User: The target is the HigA family addiction module antidote protein from Bacteroidota, or possibly one domain of it: MNRKIKHNTHPGELFREEIINAYGLTITEVAEMLGVTRPAISNLVNEKAGMSPMMALRIAKVFGGNAALWVRMQATYDLREAESNWENIKLKPYKQAQIA

The starting nanobody, numbered sequentially along its chain, is: ELQLVESGGGLVQAGGSLTVSCAASGDVSGIVLMGWSRQAPGKERELVAEILARSIISYADTVKGRFTISRDNAKNTLYLQMNSLKPEDTAMYYCAAREILPIGRIKEHWGQGTQVTVSG

This is the structural model for those sequences.
Amino acid sequence: MNRKIKHNTHPGELFREEIINAYGLTITEVAEMLGVTRPAISNLVNEKAGMSPMMALRIAKVFGGNAALWVRMQATYDLREAESNWENIKLKPYKQAQIA
Amino acid sequence: ELQLVESGGGLVQAGGSLTVSCAASGDVSGIVLMGWSRQAPGKERELVAEILARSIISYADTVKGRFTISRDNAKNTLYLQMNSLKPEDTAMYYCAAREILPIGRIKEHWGQGTQVTVSG
């Protein structure tokens, strides 16, 4: 079994594992409950689409929780994805830092 | 049938702490949300804190940093640890659960409430 030591959690993974799979829901059932298309749910839970604010509102309305939480998770995911390429960017702070 | 029973309310001095509990019994397998709401006299019931699924926690702004929600999944018991209590926290505290029924239907369950009174 492979274990990931560093993991960037997509909100779609959390929604899939903690709600859909944990409660035995199908993609069709979730799409109907949320009033969206099956592809919209499939793309989200397969991490092919991000968690939009409208989707976050729908999930919070139907399942509970706070829509802002889902939106923040998406922003955190996007930042961490960008950070994986960060080491290739050479920039200095506006007030150039002293080298120790 | 799913039943929710709150306990642990009481009288506490301002600045003090109190923990309320909610025991869930019956068929708990469909619970997707558990949380605490409160209602002060003459006011509407307001959400205080909730746990979606097993770990997704949200708090009302008025209690952030003072209240902690937790759930013991083995005992099916929800807790609300309330610290730095203020007279404004005086209310009946209700436990709520949202259950996923077959065919994706949602049912809400409420307990009878436990009174928390903050004096001084």

Reply: All structures and binding changes here are computed predictions, not measurements.

User: The first round gives the nanobody alanine in place of Leu52, leucine in place of Ser58 and alanine in place of Arg98. What happens?

Reply: In CDR2, Leu52 rests against the target's Ile19, Phe63 and Gly64, while Ser58 grazes its Gly65, Asn66 and Leu69. Arg98, in CDR3, hydrogen-bonds to the target backbone at Lys61 and Val62. The variant is predicted to bind far worse, so the start remains the incumbent. It cannot be placed reliably, perhaps because the alanines give up both nonpolar packing and hydrogen bonding.

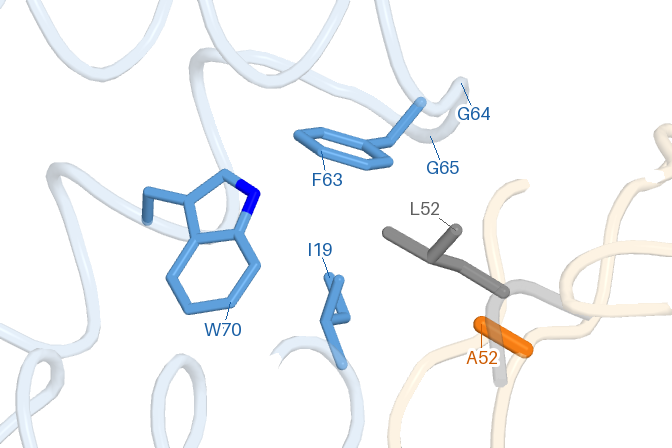
Alanine (orange) in place of Leu52 (gray), overlaid on the incumbent's pose, with target residues including Ile19, Phe63 and Gly64 in blue. Each close-up shows one of several predicted models, with close polar atoms joined by dashes; a bond that most other predictions lack is treated as absent in the text.

User: What about tyrosine in place of Leu52 and arginine in place of Ile100?

Reply: Leu52 covers the target's Ile19 patch, and Ile100 in CDR3 lies against target Tyr23, Leu25 and Phe63. Predicted binding is greatly reduced, and no dependable complex emerges. Tyrosine may be too bulky, and arginine brings charge to a largely nonpolar surface.

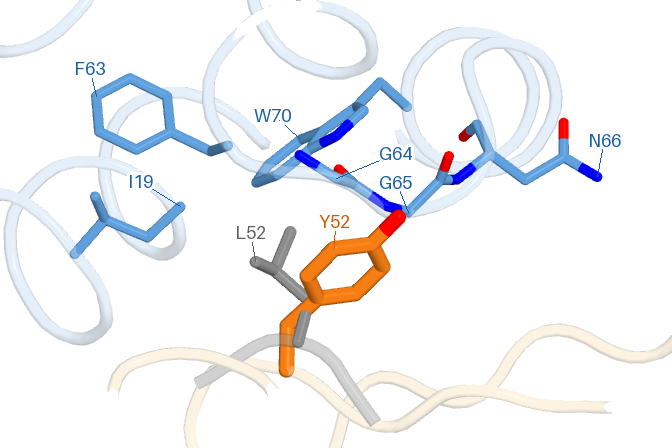
Tyrosine in place of Leu52, overlaid near target Ile19, Phe63 and Trp70.

User: Next are lysine in place of Arg54, methionine in place of Ile56 and threonine in place of Ile57.

Reply: All lie in CDR2. Arg54 forms a salt bridge with target Glu18, Ile56 nestles against target Leu14, Leu69 and Trp70, and Ile57 brushes that same Leu69. The variant comes out behind in the prediction. Its placement is uncertain, but since lysine keeps the charge and methionine stays nonpolar, side-chain shape may matter too.

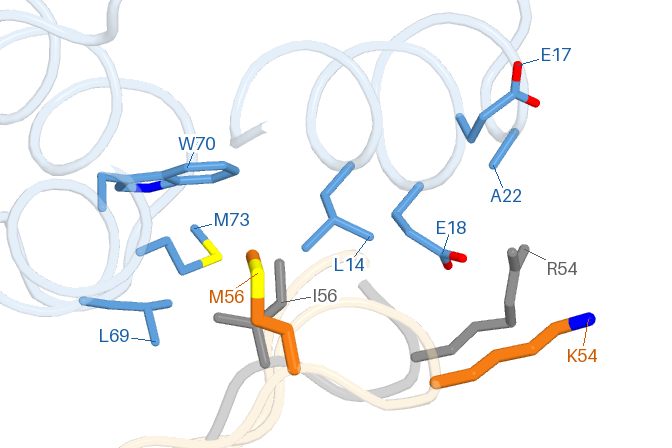
Methionine in place of Ile56 and lysine in place of Arg54, with target Leu14, Glu18 and Leu69.

User: And isoleucine in place of Leu33, with asparagine in place of Ile100?

Reply: Leu33 in CDR1 sits on target Gly64, and Ile100 on the patch around target Leu25. This pair is expected to hurt badly. The new contacts are unclear, though asparagine plausibly suits an oily patch poorly, and isoleucine branches closer to the backbone than leucine does.

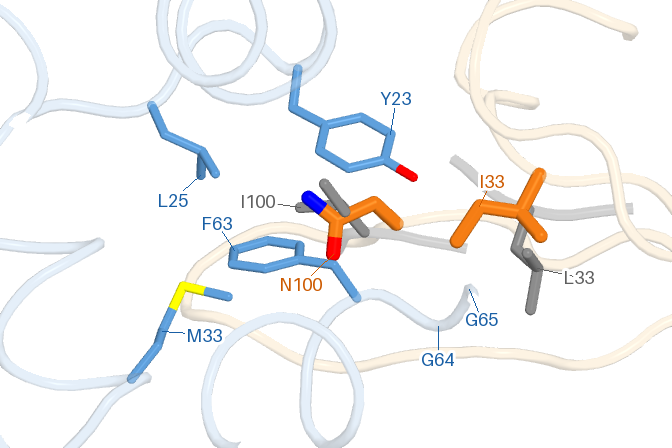
Asparagine in place of Ile100 and isoleucine in place of Leu33, with target Tyr23, Leu25 and Gly64.

User: How do phenylalanine in place of Ser29 and aspartate in place of Ser58 fare?

Reply: Ser29 in CDR1 only skims target Tyr23, and Ser58 lightly touches the area around target Asn66. The variant falls far behind in the prediction, with no trustworthy placement. Such faint original contacts do not explain the drop.

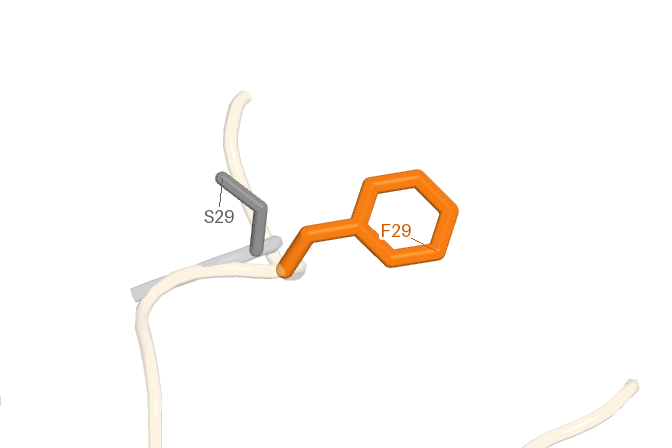
Phenylalanine in place of Ser29, overlaid on the incumbent's pose, with no target residue near enough to draw.

User: Suppose phenylalanine goes in place of Val32, tryptophan in place of Ile100 and asparagine in place of Ile103.

Reply: Val32 in CDR1 and Ile100 both lean on target Tyr23, while Ile103 in CDR3 has no lasting contact. Predicted binding is reduced. The arrangement is unresolved, but larger rings might crowd each other around that tyrosine.

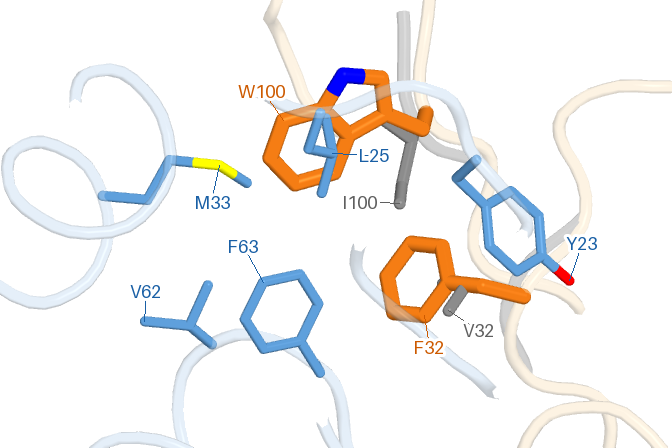
Tryptophan in place of Ile100 and phenylalanine in place of Val32, overlaid near target Tyr23, Leu25 and Phe63.

User: What of proline in place of Val32, tyrosine in place of Leu52 and leucine in place of Ile103?

Reply: Val32 meets target Tyr23, Leu52 meets target Ile19, Phe63 and Gly64, and Ile103 has no regular partner. This variant is predicted to bind much worse and finds no convincing fit. Proline could distort CDR1, and tyrosine may again be oversized.

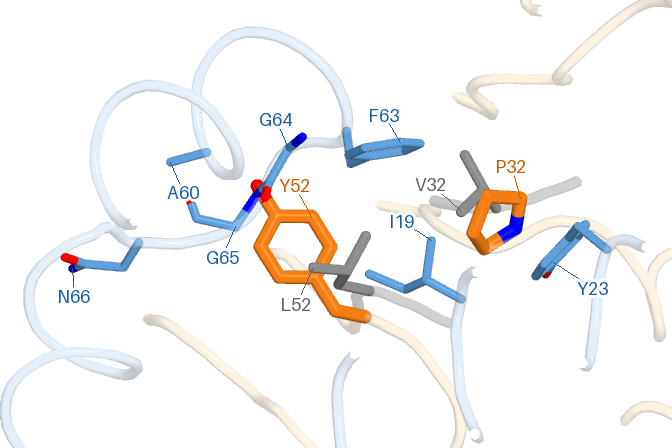
Tyrosine in place of Leu52 and proline in place of Val32, overlaid near target Ile19, Tyr23 and Phe63.

User: Now take valine in place of Ile31, tyrosine in place of Glu50 and alanine in place of Arg54.

Reply: Ile31 in CDR1 makes a backbone hydrogen bond to target Tyr23. Glu50 in CDR2 touches target Gly65 and hydrogen-bonds to its backbone, and Arg54 pairs with target Glu18. Predicted binding drops sharply. No reliable structure results, but alanine cannot form a salt bridge, and tyrosine probably cannot copy glutamate's geometry.

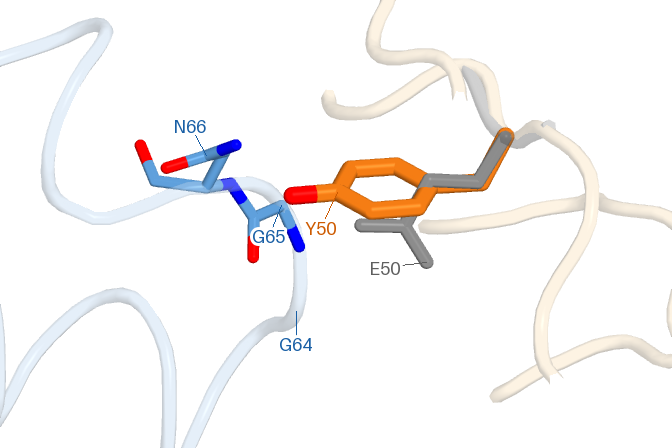
Tyrosine in place of Glu50, overlaid near target Gly64, Gly65 and Asn66.

User: What comes of proline in place of Ser29, aspartate in place of Ser58 and alanine in place of Gly104?

Reply: All make only glancing contact: Ser29 with target Tyr23, Ser58 around target Asn66, and Gly104 in CDR3 with target Met33. The variant is predicted to bind far better and becomes the incumbent, carrying all three mutations forward.

Asp58 now presses against target Asn66 and hydrogen-bonds to it, a natural pairing of carboxylate and amide. Ala104 settles against target Glu29 and Met33. Pro29 has no persistent contact but may stiffen CDR1, and the nanobody's framework Lys64 no longer sits near the similarly charged target Arg72. No single mutation can take the credit. Asp58 also appears in the losing variant with Phe29, so any benefit seems to depend on what accompanies it.

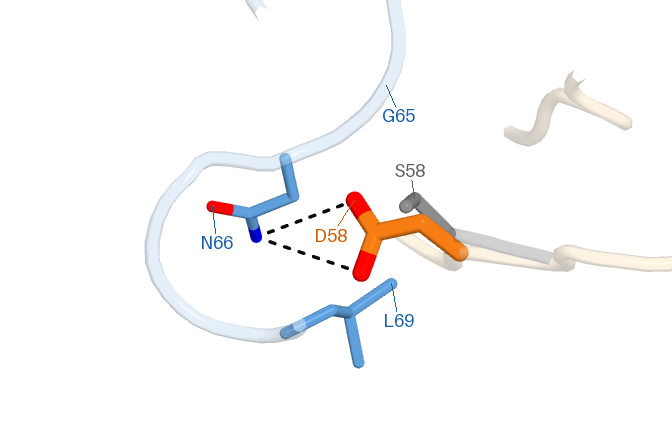
Aspartate in place of Ser58, with target Gly65, Asn66 and Leu69.

User: On that incumbent, what about arginine in place of Gly30 and glycine in place of Ile103?

Reply: Gly30 in CDR1 hardly reaches target Tyr23, and Ile103 has no consistent partner. The variant comes out ahead in the prediction, so both mutations join the incumbent. Arg30 lies against target Tyr23 and hydrogen-bonds to its backbone, as suits a long side chain tipped with donors. That is a plausible source of the gain, although Gly103, also without steady contact, could contribute through loop flexibility.

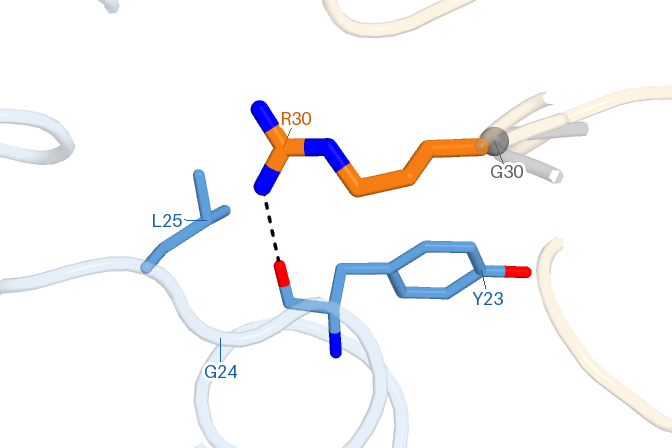
Arginine in place of Gly30, with target Tyr23, Gly24 and Leu25.

User: The next round has serine in place of Glu50, glutamine in place of Leu52 and glutamate in place of Ile100.

Reply: Glu50 bonds to the target's Gly65 backbone, Leu52 covers its Ile19 patch, and Ile100 now rests on its Tyr23 and Leu25. These mutations are expected to hurt severely. The complex is poorly defined; polar groups probably shed water at a cost these nonpolar patches cannot repay.

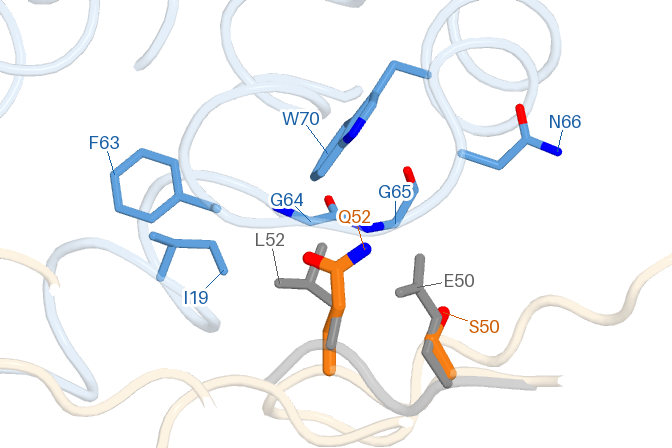
Glutamine in place of Leu52 and serine in place of Glu50, overlaid near target Ile19, Phe63 and Gly65.

User: And methionine in place of Val32, histidine in place of Leu33 and glutamine in place of Arg54?

Reply: Val32 now touches target Tyr23 and Phe63, Leu33 covers target Gly64, and Arg54 bridges to target Glu18. Predicted binding is much weaker, leaving the new contacts unknown. Neutral glutamine forfeits the charge pairing, and the other replacements may fit less snugly.

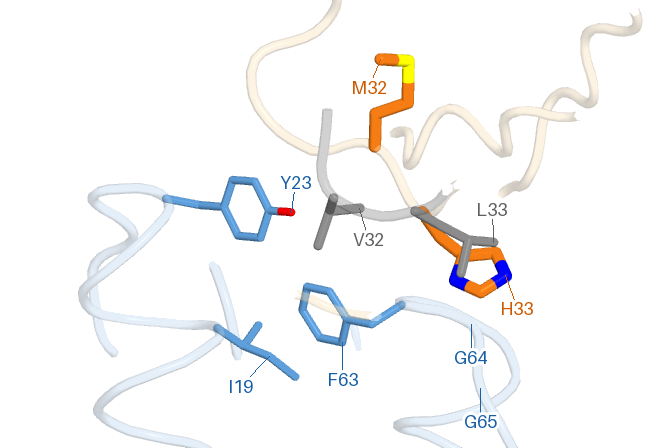
Histidine in place of Leu33 and methionine in place of Val32, with target Tyr23, Phe63 and Gly64.

User: How about asparagine in place of Ile56, leucine in place of Ile100 and aspartate in place of Ala104?

Reply: In the incumbent, Ile56 contacts target Leu14, Glu18 and Leu69, Ile100 target Tyr23 and Leu25, and Ala104 target Glu29 and Met33. The prediction puts this variant far behind, without a settled orientation. Asp104 might repel the target's Glu29, while Asn56 would sacrifice nonpolar packing.

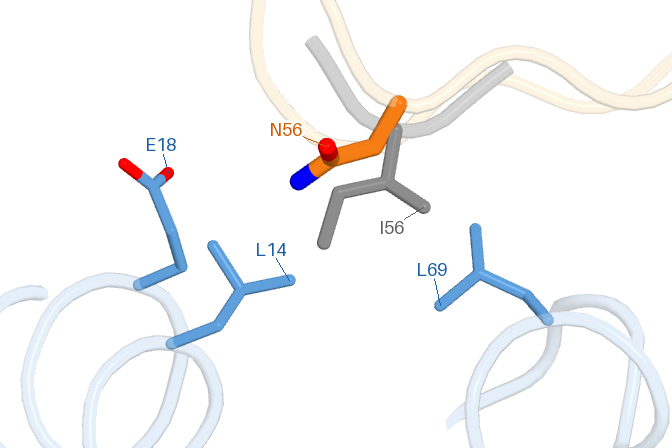
Asparagine in place of Ile56, overlaid near target Leu14, Glu18 and Leu69.

User: Consider tryptophan in place of Ile31, valine in place of Leu52 and tyrosine in place of Asp58.

Reply: Ile31 has its backbone bond to target Tyr23, Leu52 fills the patch by target Phe63, and Asp58 bonds to target Asn66. The variant is predicted to bind far worse. With its position in doubt, I can only suggest that valine falls short and the large rings are hard to accommodate.

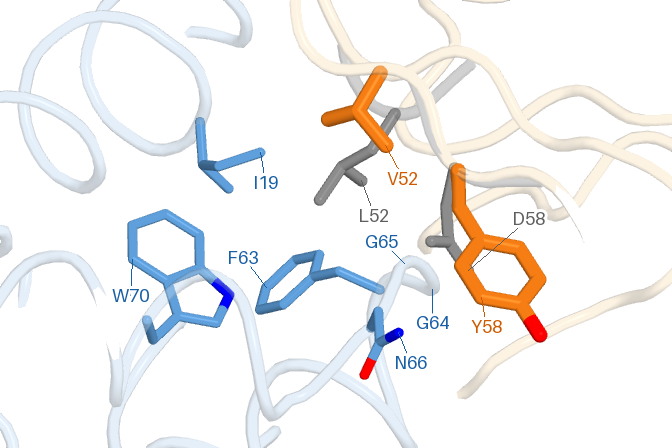
Valine in place of Leu52 and tyrosine in place of Asp58, overlaid near target Ile19, Phe63 and Asn66.

User: What happens with leucine in place of Val32 and leucine in place of Ile106?

Reply: Val32 sits against target Tyr23 and Phe63, and Ile106 in CDR3 against target Met33. Predicted binding is reduced, so the incumbent stays. Both leucines keep those contacts, and Leu106 also reaches target Val62. Elsewhere, however, Leu52 loses target Gly64, and Ile56 loses target Glu18 and Leu69. The changed shapes may shift the nanobody enough to loosen CDR2.

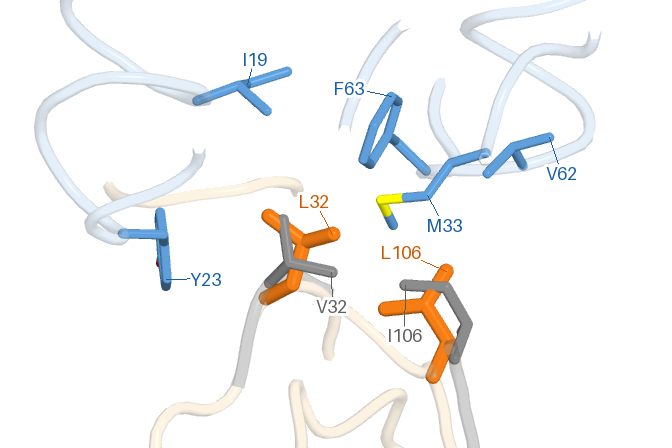
Leucine in place of both Val32 and Ile106, with target Tyr23, Met33, Val62 and Phe63.

User: And valine in place of Arg30, with isoleucine in place of Asp58?

Reply: Arg30 hydrogen-bonds to the target's Tyr23 backbone, and Asp58 to its Asn66. This pair is expected to hurt greatly. No credible complex is modelled, possibly because neither new side chain can form hydrogen bonds.

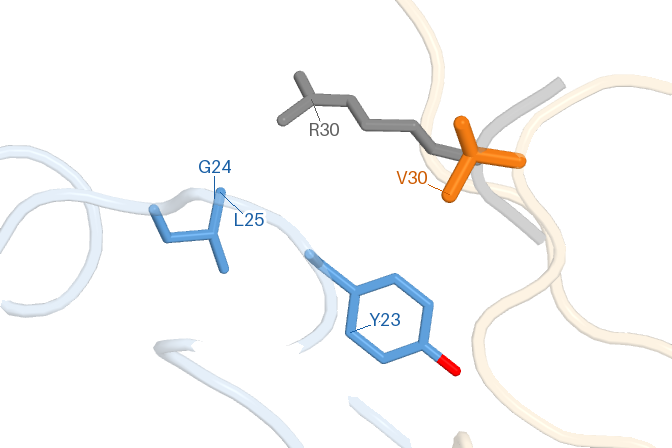
Valine in place of Arg30, with target Tyr23, Gly24 and Leu25.

User: What about aspartate in place of Leu33 and serine in place of Arg98?

Reply: Leu33 lies over target Gly64, and Arg98 bonds to the target backbone at Lys61 and Val62. Predicted binding falls steeply, and the geometry is uncertain. Serine is probably too short to reach that helix end, whose exposed carbonyl oxygens would also tend to disfavor a nearby aspartate.

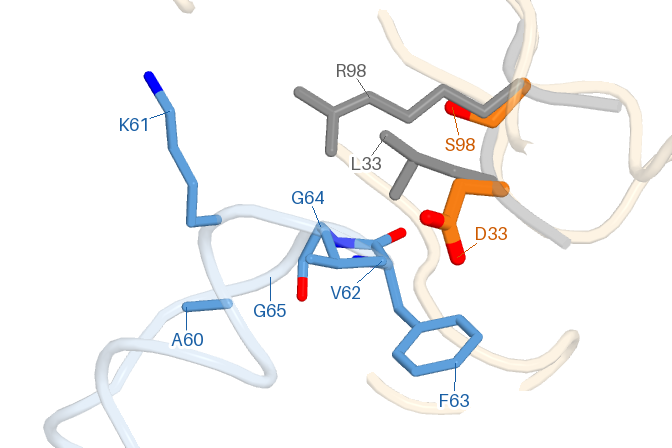
Serine in place of Arg98 and aspartate in place of Leu33, overlaid near target Lys61, Val62 and Gly64.

User: How do methionine in place of Arg30 and threonine in place of Val32 fare?

Reply: Both original residues touch target Tyr23, with Arg30 bonding to its backbone and Val32 also reaching target Phe63. The variant comes out far behind in the prediction. Its contacts cannot be read reliably, but methionine lacks arginine's donors, and threonine's hydroxyl may suit the aromatic patch poorly.

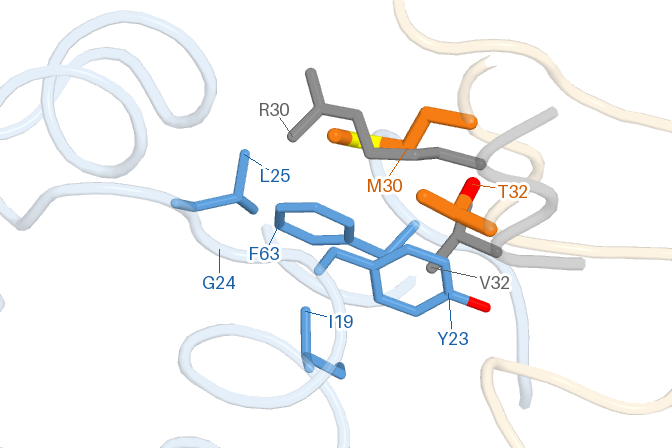
Threonine in place of Val32 and methionine in place of Arg30, with target Tyr23, Gly24 and Phe63.

User: Which design ranks highest overall?

Reply: The incumbent, with Pro29, Arg30, Asp58, Gly103 and Ala104, is predicted to bind far better than the start, and its interface is modelled with confidence. Its sequence is: ELQLVESGGGLVQAGGSLTVSCAASGDVPRIVLMGWSRQAPGKERELVAEILARSIIDYADTVKGRFTISRDNAKNTLYLQMNSLKPEDTAMYYCAAREILPGARIKEHWGQGTQVTVSG

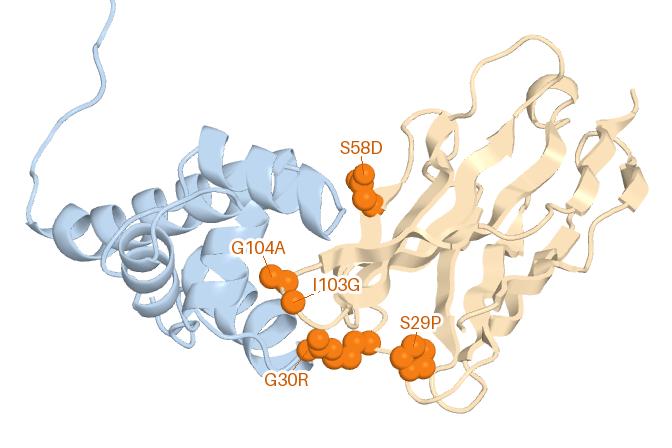
The whole final complex, with the target pale blue, the nanobody pale orange and side chains that differ from the start as orange spheres.

User: What does this target want from a binder?

Reply: Because the mutations come in groups, preferences at single positions are inferences. The predictions favor an aliphatic core: Val32 and Ile100 around target Tyr23, Leu33 on target Gly64, Leu52 against target Ile19 and Phe63, Ile56 by target Leu14 and Leu69, and Ala104 and Ile106 at target Met33.

Around that core they favor matched polar groups: Arg30 and the Ile31 backbone at target Tyr23, Glu50 at target Gly65, Arg54 opposite target Glu18, Asp58 at target Asn66, and Arg98 at the target's Lys61 and Val62 backbone.

They disfavor variants that put charged, polar or bulky aromatic side chains into the core, or that strip away the surrounding hydrogen bonds and salt bridge. Even swaps among similar aliphatic residues can reduce predicted binding, so shape appears to matter alongside hydrophobicity.